Engineer: One glutamate stands out on this target: a negative charge in a loop next to a greasy, aromatic surface. Here are the sequences, starting with the target, a VWA domain-containing protein from bacteria.
Target: MGENLEKKSRILVILSDGWEKGDVEMLKKQMIIFKKGFKKIIWLNPNLKYDNYEPLCMGMAAAMPYIDYFLPCHNLKNLEAFIEIIKKI
Starting antibody Fv, heavy chain then light chain: VH: QVQLVQSGSEVKKPGASVKVSCKASGYIFELSPVSWVRQAPGQGLEWMGWILPATSETKYGNNLQGRVTVTTDTSTATAYMEVRSLTSDDTAVYYCARGANSPDYKYFDVWGQGTLVTVSS VL: DVVMTQSPLSLPVTLGQPASISCRSSQSLLFSGVFSFLNWFQQRPGQSPRRLIYKASNRASGVPDRFSGSGSGTTFTLKISRVEAEDVGIYYCMQHLRYPYTFGQGTKVEIK

This is the structural model for those sequences.
Amino acid sequence: MGENLEKKSRILVILSDGWEKGDVEMLKKQMIIFKKGFKKIIWLNPNLKYDNYEPLCMGMAAAMPYIDYFLPCHNLKNLEAFIEIIKKI
Amino acid sequence: QVQLVQSGSEVKKPGASVKVSCKASGYIFELSPVSWVRQAPGQGLEWMGWILPATSETKYGNNLQGRVTVTTDTSTATAYMEVRSLTSDDTAVYYCARGANSPDYKYFDVWGQGTLVTVSS
Amino acid sequence: DVVMTQSPLSLPVTLGQPASISCRSSQSLLFSGVFSFLNWFQQRPGQSPRRLIYKASNRASGVPDRFSGSGSGTTFTLKISRVEAEDVGIYYCMQHLRYPYTFGQGTKVEIK
Repeated sequence: MGENLEKKSRILVILSDGWEKGDVEMLKKQMIIFKKGFKKIIWLNPNLKYDNYEPLCMGMAAAMPYIDYFLPCHNLKNLEAFIEIIKKI
Repeated sequence: QVQLVQSGSEVKKPGASVKVSCKASGYIFELSPVSWVRQAPGQGLEWMGWILPATSETKYGNNLQGRVTVTTDTSTATAYMEVRSLTSDDTAVYYCARGANSPDYKYFDVWGQGTLVTVSS
Repeated sequence: DVVMTQSPLSLPVTLGQPASISCRSSQSLLFSGVFSFLNWFQQRPGQSPRRLIYKASNRASGVPDRFSGSGSGTTFTLKISRVEAEDVGIYYCMQHLRYPYTFGQGTKVEIK
């Protein structure tokens, strides 16, 4: 995901079920860059349930401080609903 | 500013149901869970459940034997909590509270004013 | 269910003196080895609860610096460095790592 010149006006949406194989320090550095370049950062996890965070990895723990909204996204219907919600941001 | 404003106090007879509303303002309602917590007179706090308005996903506590239903109306930014088959043990102040936008930071950062539900014959 | 146990349950204190409240969980609240999912709340008489501390040690916005939290895993402490009259109320710890979310029994702080 690239940054853009309009950092105050843009919202970054990350659709991912984890960061299992990446370098944790690289992820942290990238999230710091994203935090500077975007108004809000939304992480949508297609497999996340709000029941428990037990299957979280070290990468997700490193990213959490930089995420404004961390939400489940179970299907296309949820994604369409989130598009309408994002317009409110 | 972020606010949660609840419906007024209620008096109910045993066996009835009660539905408490919680109107949110000052934030994007769909993106934060709403939790419900109750407090019997002179007692501590008991978590009853939550709902995420964006997906309608819910989770409930163990104590109310399926008698609780939480819902939302996103068009009015209002959460609802209903307790069925009331007994005198359900007499309590019922609170709504905003959950976290992030899983690690903002659990219960804003609370409603509370709604007293009294169950008596 | 994760059981949260507070001590003491009643805490009379003299104005200007420190106060300390303990909270113990029956299971570790440490997430990924990084932070503990433990909040502290204050409930003044007749009011809704107010969040004081999140992630065991972080003061919420607008909370005076005389409040501090410490601890990790299963044992946690809330401290008030100098108790003021407005600190009267009941203090609760709450865990939010595992469902159902659970609170301690509460600690009633009174001033003489």
Which residue is that glutamate, and what meets it?

Analyst: It is E54, and in the starting model L:R98 forms a salt bridge with it. Residues with H: or L: belong to the binder's heavy or light chain; those without a prefix belong to the target. Numbers simply count along each chain as shown. Structures and binding outcomes here all come from computation; none has been measured.

Engineer: What else makes up the interface?

Analyst: H:I28, H:E30 and H:L31 in CDR-H1 lie along the target's last helix, around I85 to I89. H:L52 in CDR-H2 covers L71 and P72 on a strand. H:P103 in CDR-H3 meets M64, while L:F31 in CDR-L1 sits on Y53 and L56.

Engineer: First round: H:I28->Y/H:L52->F. The old isoleucine touches K88 and I89, the old leucine L71 and P72. In a hypothetical where the parent acquires both, which direction would binding move?

Analyst: Downward, most likely, so the starting design stays the parent. The model doesn't place either new side chain reliably, so its contacts are unknown. Both substitutions put a larger aromatic where an aliphatic side chain sat, and that may fit less well, but the pair can't be separated.

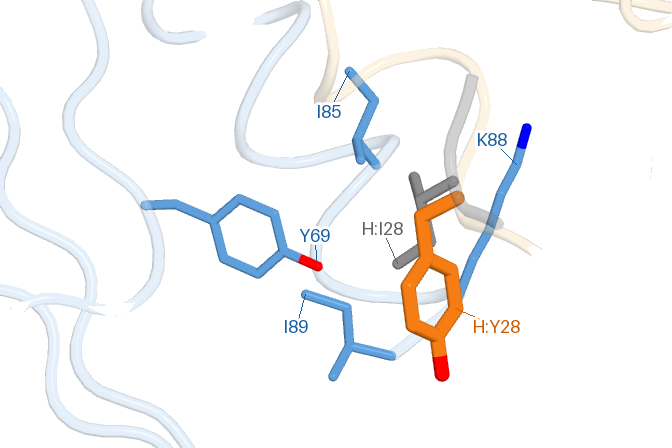
Close-up of H:I28->Y near Y69, I85, K88 and I89, with the old side chain gray, the new one orange and the target's residues blue. Each close-up shows one of several predicted models, with close polar atoms joined by dashes; the text counts only contacts that most of the models share.

Engineer: Next, L:F31->V/L:R98->Y. F31 packs against Y53 and L56, and R98 in CDR-L3 pairs with E54. Does this variant lose affinity for the target?

Analyst: Yes, a loss is predicted, and the parent is unchanged. The new contacts can't be read with confidence. Tyrosine has no positive charge to offer E54, and valine is smaller than phenylalanine; either could contribute.

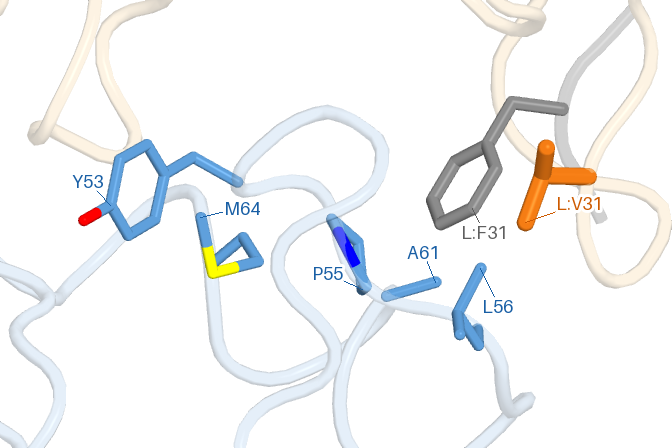
Close-up of L:F31->V, with Y53, P55, L56, A61 and M64 drawn.

Engineer: This round is L:V34->S/L:R98->D. V34, in CDR-L1, only grazes A61; R98 still holds the salt bridge to E54. Real talk, is it bad news for binding?

Analyst: Yes, predicted binding suffers, and the parent stays. The variant's own contacts are unresolved. Aspartate would bring a negative charge toward a negative E54, a likely source of repulsion, though the serine came along too.

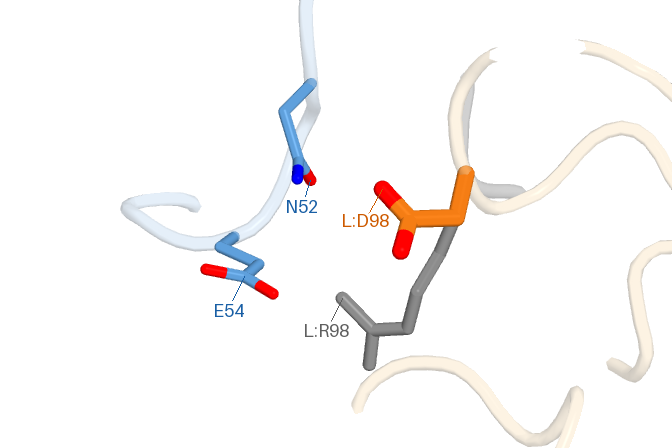
Close-up of L:R98->D, the variant laid onto the earlier design's pose, with N52 and E54 drawn.

Engineer: Now a single substitution in CDR-H3, H:Y105->L. The tyrosine has no lasting contact with the target. If the parent takes it on, which way does binding move?

Analyst: Probably nowhere; the prediction is flat, and the parent is kept. Leucine doesn't reach the target either, which may be why little changes. H:E57 picks up a contact with P72, with no visible benefit.

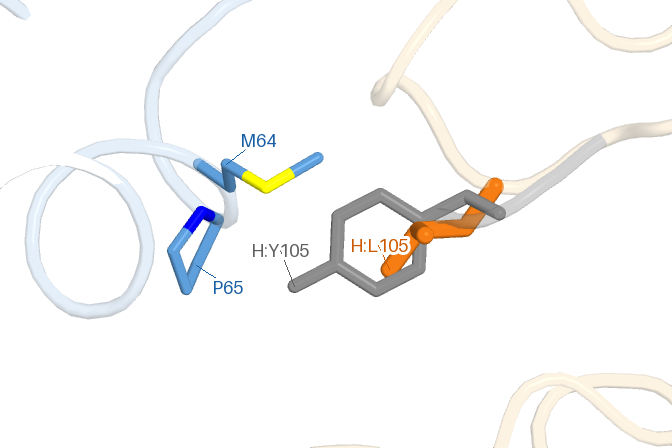
Close-up of H:Y105->L, with M64 and P65 drawn.

Engineer: H:P33->Y/H:S102->G comes next. P33, in CDR-H1, makes no steady contact; S102, in CDR-H3, lightly touches M64, I67 and F70. Does the variant lose affinity?

Analyst: No, it is predicted to gain, and it becomes the new parent. Y33 brushes L71 and P72, G102 lets go of the target, and H:T55 now packs on F82. Meanwhile H:E30 loses a salt bridge with K88 and H:L31 leaves I89. The extra aromatic surface at 33 may help, but the contacts don't settle which substitution matters.

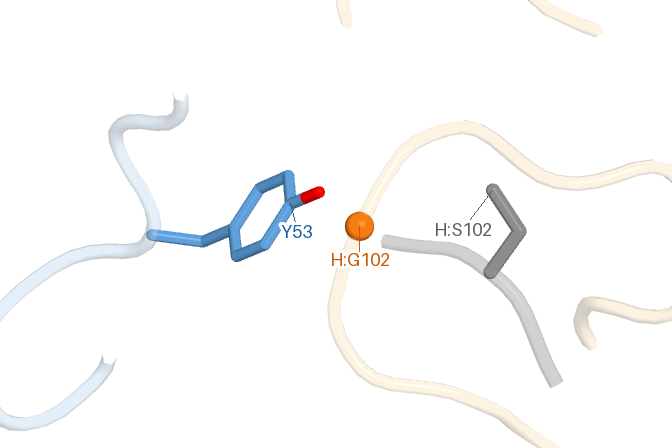
Close-up of H:S102->G, the old binder laid onto the new pose, with Y53 drawn.

Engineer: From that parent, H:N101->F, also in CDR-H3. The asparagine rests on Y53. Real talk, bad news for binding?

Analyst: It's neutral news in the prediction, so the parent stands. F101 keeps Y53 and adds F70, H:E57 reaches Y50, and L:F35 reaches P65. The contacts don't explain why this extra packing brings no gain.

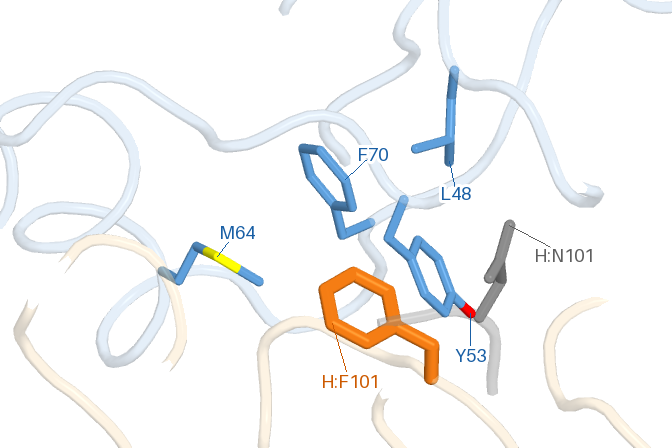
Close-up of H:N101->F, with L48, Y53, M64 and F70 drawn.

Engineer: Two positions along is H:P103->K. The proline just skims M64. Suppose the parent acquires the lysine: which direction?

Analyst: Upward, most likely, and this variant is the new parent. K103 forms a salt bridge with D68, packs against P65, I67 and D68, and shares a backbone-to-backbone hydrogen bond with I67. It also sits near K35, a like charge. The pose shifts, bringing H:L31 to I42, H:Y33 to D51 and H:A100 to Y69, while L:Y99 stops packing on D51. Opposite charges at K103 and D68 are the likeliest reason, since this substitution came alone.

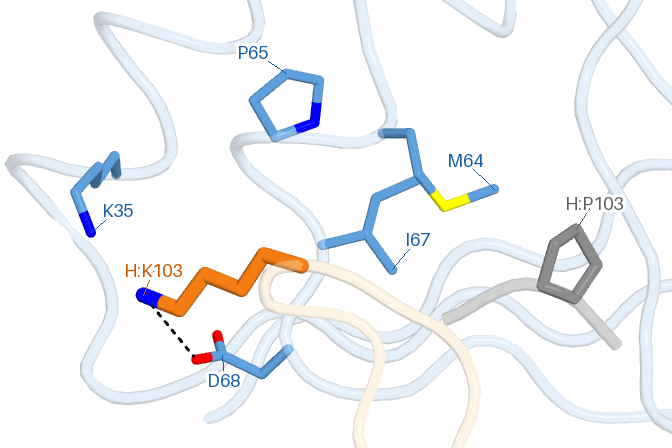
Close-up of H:P103->K, the old binder laid onto the new pose, with K35, M64, P65, I67 and D68 drawn.

Engineer: Four together: H:I28->F/H:E57->N/H:G102->N/L:F31->W. I28 packs on Y69 and I89, and its backbone hydrogen-bonds to Y69. E57 grazes H74, G102 grazes M64, I67, D68 and F70, and F31 covers Y50, E54 and L56. Is affinity lost?

Analyst: Yes, by a wide margin in the prediction; the parent remains. F28 moves to I85, K88 and I89, without the backbone bond. N57 still grazes H74, and N102 packs on D68. W31 packs on A61 and M64, and its side chain bonds to the backbone of Y53. The pose shifts, and H:N101 loses its side-chain bond to Y53's backbone. Lost hydrogen bonds may contribute, but no single substitution can be blamed.

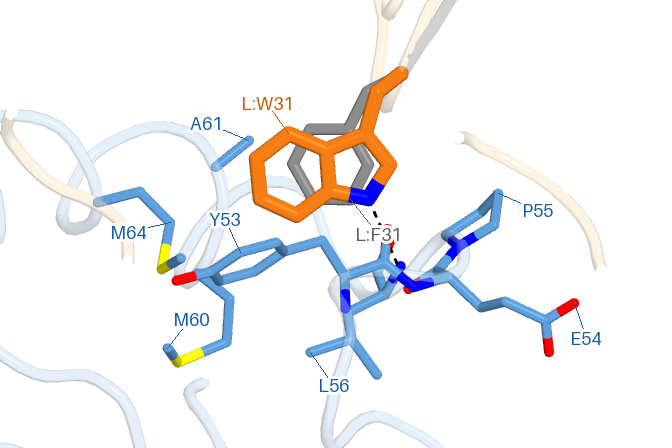
Close-up of L:F31->W, the old binder laid onto the new pose, with Y53, E54, P55, L56, M60, A61 and M64 drawn.

Engineer: Another four: H:I28->V/H:E30->F/H:Y107->A/L:Y101->R. I28 is as before, and E30 lies on I85. Y107, in CDR-H3, packs on D51 and N52 and bonds to D51's backbone; L:Y101, in CDR-L3, also hydrogen-bonds to D51. Real talk, bad news?

Analyst: Yes, predicted binding drops sharply, and the parent holds. V28 keeps only I89, F30 covers F82 and I85, and A107 touches nothing steadily. R101 swaps its D51 bond for a salt bridge with E54. Losing two tyrosine hydrogen bonds around D51 may outweigh that new charge pair, though the shares can't be divided.

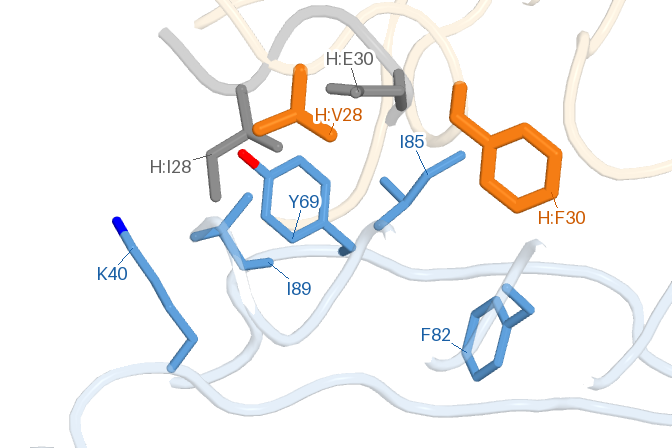
Close-up of H:I28->V and H:E30->F, with K40, Y69, F82, I85 and I89 drawn.

Engineer: H:W50->H/H:G102->Y/L:H96->Y/L:Y99->K. W50 skims D51, and G102 still grazes its four neighbors. The backbone of L:H96 bonds to N52, and L:Y99 hydrogen-bonds to D51. Which direction would the parent move?

Analyst: Downward, most likely, with no change of parent. Y102 gains packing on Y53, M64 and F70, but H50 and L:Y96 have no steady contact, and K99 merely grazes D51 and N52. Polar contacts lost along D51 and N52 may cost more than the new aromatic packing returns.

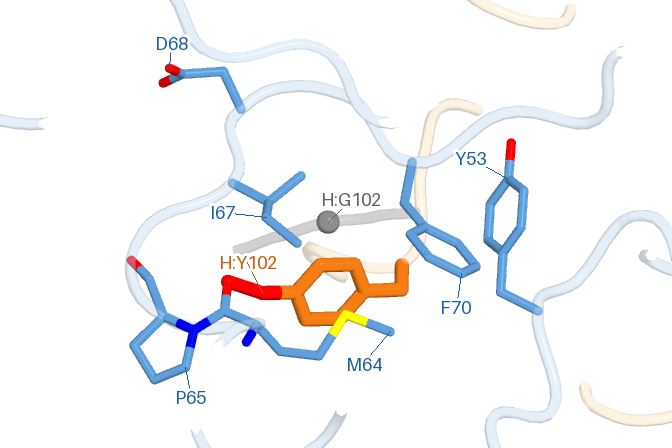
Close-up of H:G102->Y, with Y53, M64, P65, I67, D68 and F70 drawn.

Engineer: H:N101->M/L:S32->G/L:F37->L/L:Y99->A. N101 packs on F70, shares a backbone-to-backbone bond with it, and bonds through its side chain to Y53's backbone. In CDR-L1, S32 sits on L56 and F37 on N52 and E54. Y99 bonds to D51. Does this lose affinity?

Analyst: No, a gain is predicted, and this is the new parent. M101 packs on Y53, M64 and F70 and keeps the backbone bond. L37 moves to Y53, while G32 and A99 make only light contacts. The pose shifts, and L:F31 reaches Y53 and M60. Methionine's greasy side chain suits that surface and may help, but it isn't isolated from the other three.

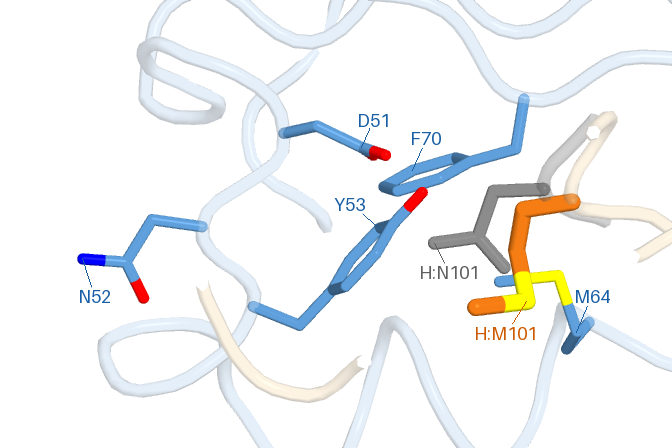
Close-up of H:N101->M, with D51, N52, Y53, M64 and F70 drawn.

Engineer: A lone substitution, H:L52->N. The leucine packs on L71 and P72. Real talk, is it bad news?

Analyst: Yes, predicted binding falls by a large margin, so the parent stays. N52 only grazes P72, and H:L31 and H:A54 both leave F82. H:E30 regains its salt bridge with K88, but that doesn't rescue the variant. A polar side chain probably suits this greasy patch poorly.

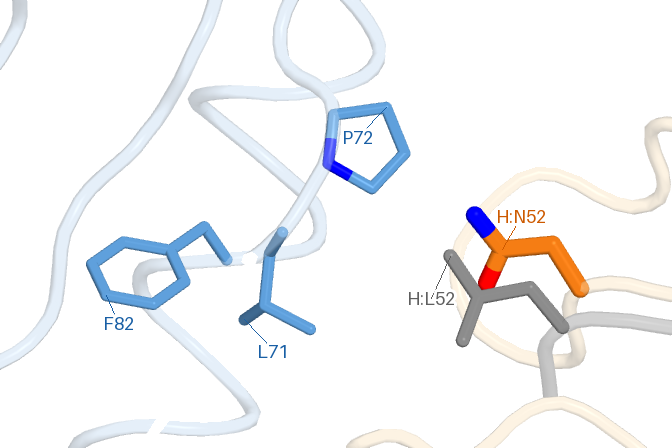
Close-up of H:L52->N, with L71, P72 and F82 drawn.

Engineer: H:A54->I/L:G32->V. A54, in CDR-H2, rests on F82; G32 lightly touches L56, C57, M58 and A61. Which way, if the parent acquires both?

Analyst: Downward, most likely, and the parent is retained. I54 packs on A81 and F82, and V32 on M58. Yet H:T55 leaves F82, H:I28 leaves Y69, and L:F31 leaves M60. The added bulk may push neighbors out of place.

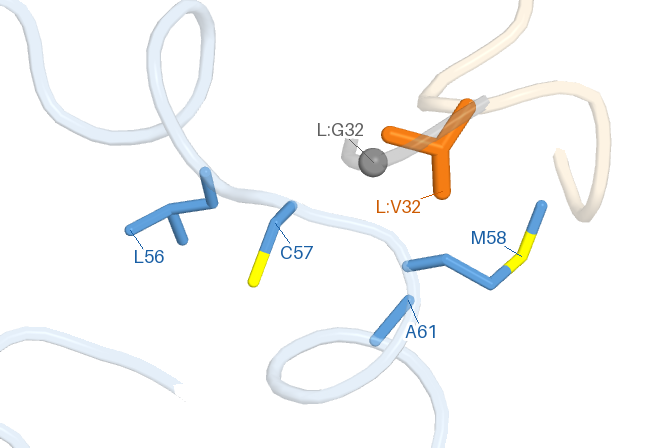
Close-up of L:G32->V, with L56, C57, M58 and A61 drawn.

Engineer: In CDR-H1, H:L31->I/H:S32->I. L31 packs on Y69, L71, F82 and I85; S32 grazes Y69. Is affinity lost?

Analyst: Yes, in the prediction, and the parent carries on. I31 keeps Y69, L71 and I85 but loses F82, and I32 has no steady contact. Isoleucine is just as greasy as leucine, so its different shape may matter at 31.

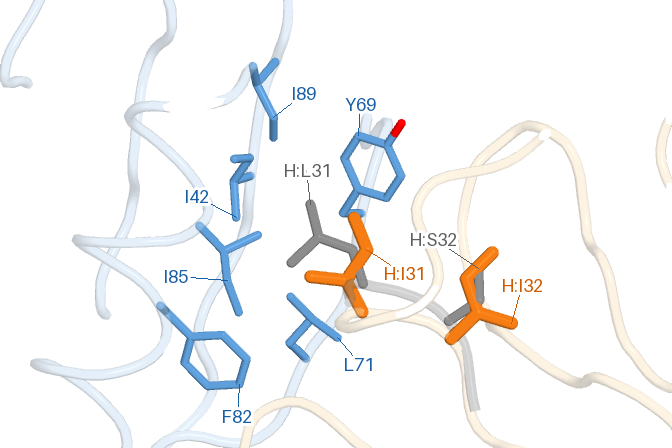
Close-up of H:L31->I and H:S32->I, with I42, Y69, L71, F82, I85 and I89 drawn.

Engineer: H:L31->Y/H:L52->F/H:T58->I/L:F35->W. L31 and L52 are as described, T58 grazes Y50, and L:F35 packs on A61 and M64. Real talk, bad news?

Analyst: Yes, much weaker binding is predicted, and the parent stays. Y31 keeps its contacts and adds I89, F52 keeps L71 and P72, W35 covers M64 and P65, and I58 touches nothing steadily. H:T55 leaves F82, and L:L37 leaves Y53. Crowding by larger side chains is possible, but the contacts don't explain so large a drop.

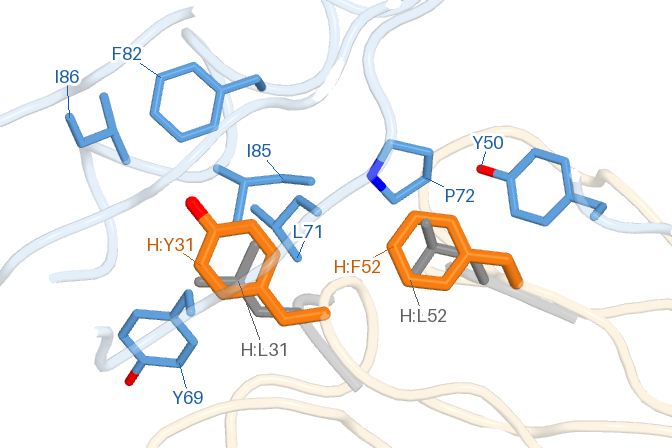
Close-up of H:L31->Y and H:L52->F, with Y50, Y69, L71, P72, F82, I85 and I86 drawn.

Engineer: H:K103->Y/L:F31->P/L:H96->L/L:Y101->G. K103 holds its D68 salt bridge and I67 backbone bond, F31 spans Y53, L56, M60, A61, M64 and F70, H96 grazes Y53, and Y101 bonds to D51. Which direction?

Analyst: Downward, most likely; the parent is kept. Y103 moves to L48 and F70, P31 only grazes E54 and L56, and L96 and G101 make no steady contact. The pose shifts, and H:M101 loses Y53, M64 and its F70 backbone bond. Losing the charge pair and the broad phenylalanine contact may both contribute.

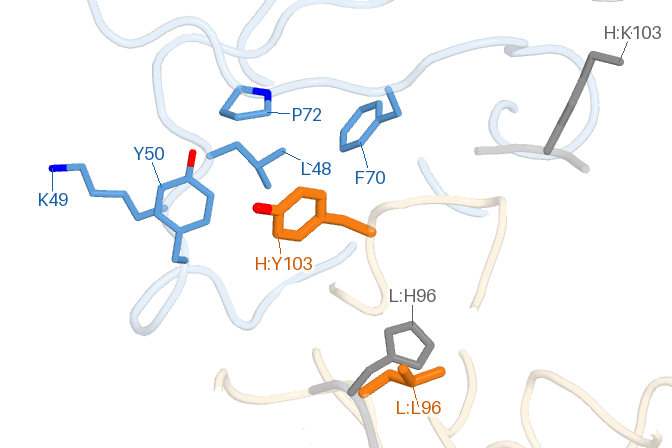
Close-up of H:K103->Y and L:H96->L, the old binder laid onto the new pose, with L48, K49, Y50, F70 and P72 drawn.

Engineer: So which design is best overall?

Analyst: The one with H:M101, L:G32, L:L37 and L:A99, which also carries H:Y33, H:G102 and H:K103 from earlier rounds. It is predicted to bind far better than the start, with moderate confidence in its interface.
Final design: VH: QVQLVQSGSEVKKPGASVKVSCKASGYIFELSYVSWVRQAPGQGLEWMGWILPATSETKYGNNLQGRVTVTTDTSTATAYMEVRSLTSDDTAVYYCARGAMGKDYKYFDVWGQGTLVTVSS VL: DVVMTQSPLSLPVTLGQPASISCRSSQSLLFGGVFSLLNWFQQRPGQSPRRLIYKASNRASGVPDRFSGSGSGTTFTLKISRVEAEDVGIYYCMQHLRAPYTFGQGTKVEIK

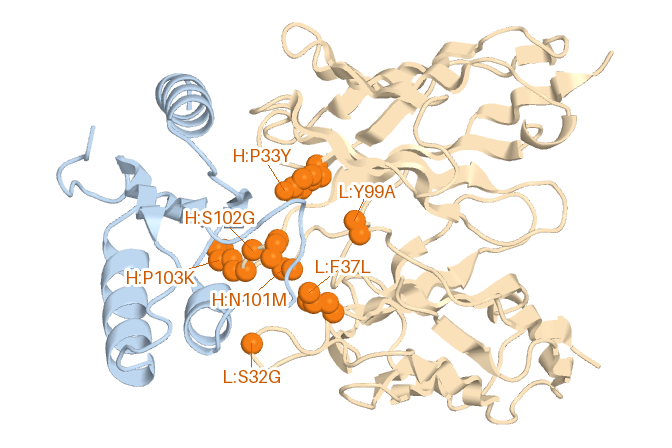
The whole final complex, target pale blue and binder pale orange, with side chains that differ from the start as orange spheres.

Engineer: What does this target want from a binder?

Analyst: The predictions favor a positive charge at each acidic spot. H:K103 facing D68 is the clearest case, because it gained alone. L:R98 facing E54 looks worth keeping, though both of its replacements came with other substitutions.

The greasy surface favors fitted aliphatic side chains: leucine at H:52 over L71 and P72, where asparagine alone costs a lot, and leucine at H:31 against Y69, L71, F82 and I85. Phenylalanine at H:52 and isoleucine or tyrosine at H:31 appear only in losing combinations, so the case against them is softer. The same doubt covers replacing H:I28 or enlarging H:A54.

L:F31 favors a broad aromatic on Y53, L56 and the M60 to M64 helix; valine, tryptophan and proline all sit in losing groups. At H:101, methionine belongs to a winning group, while phenylalanine alone was flat in an earlier parent. Near D51, H:Y107 and L:Y101 look worth keeping for their hydrogen bonds.

Avoid negative charge near E54, polar side chains over L71 and P72, and judging a variant by one added contact. The H:E30 salt bridge with K88 returns in three variants that are all predicted to be weaker.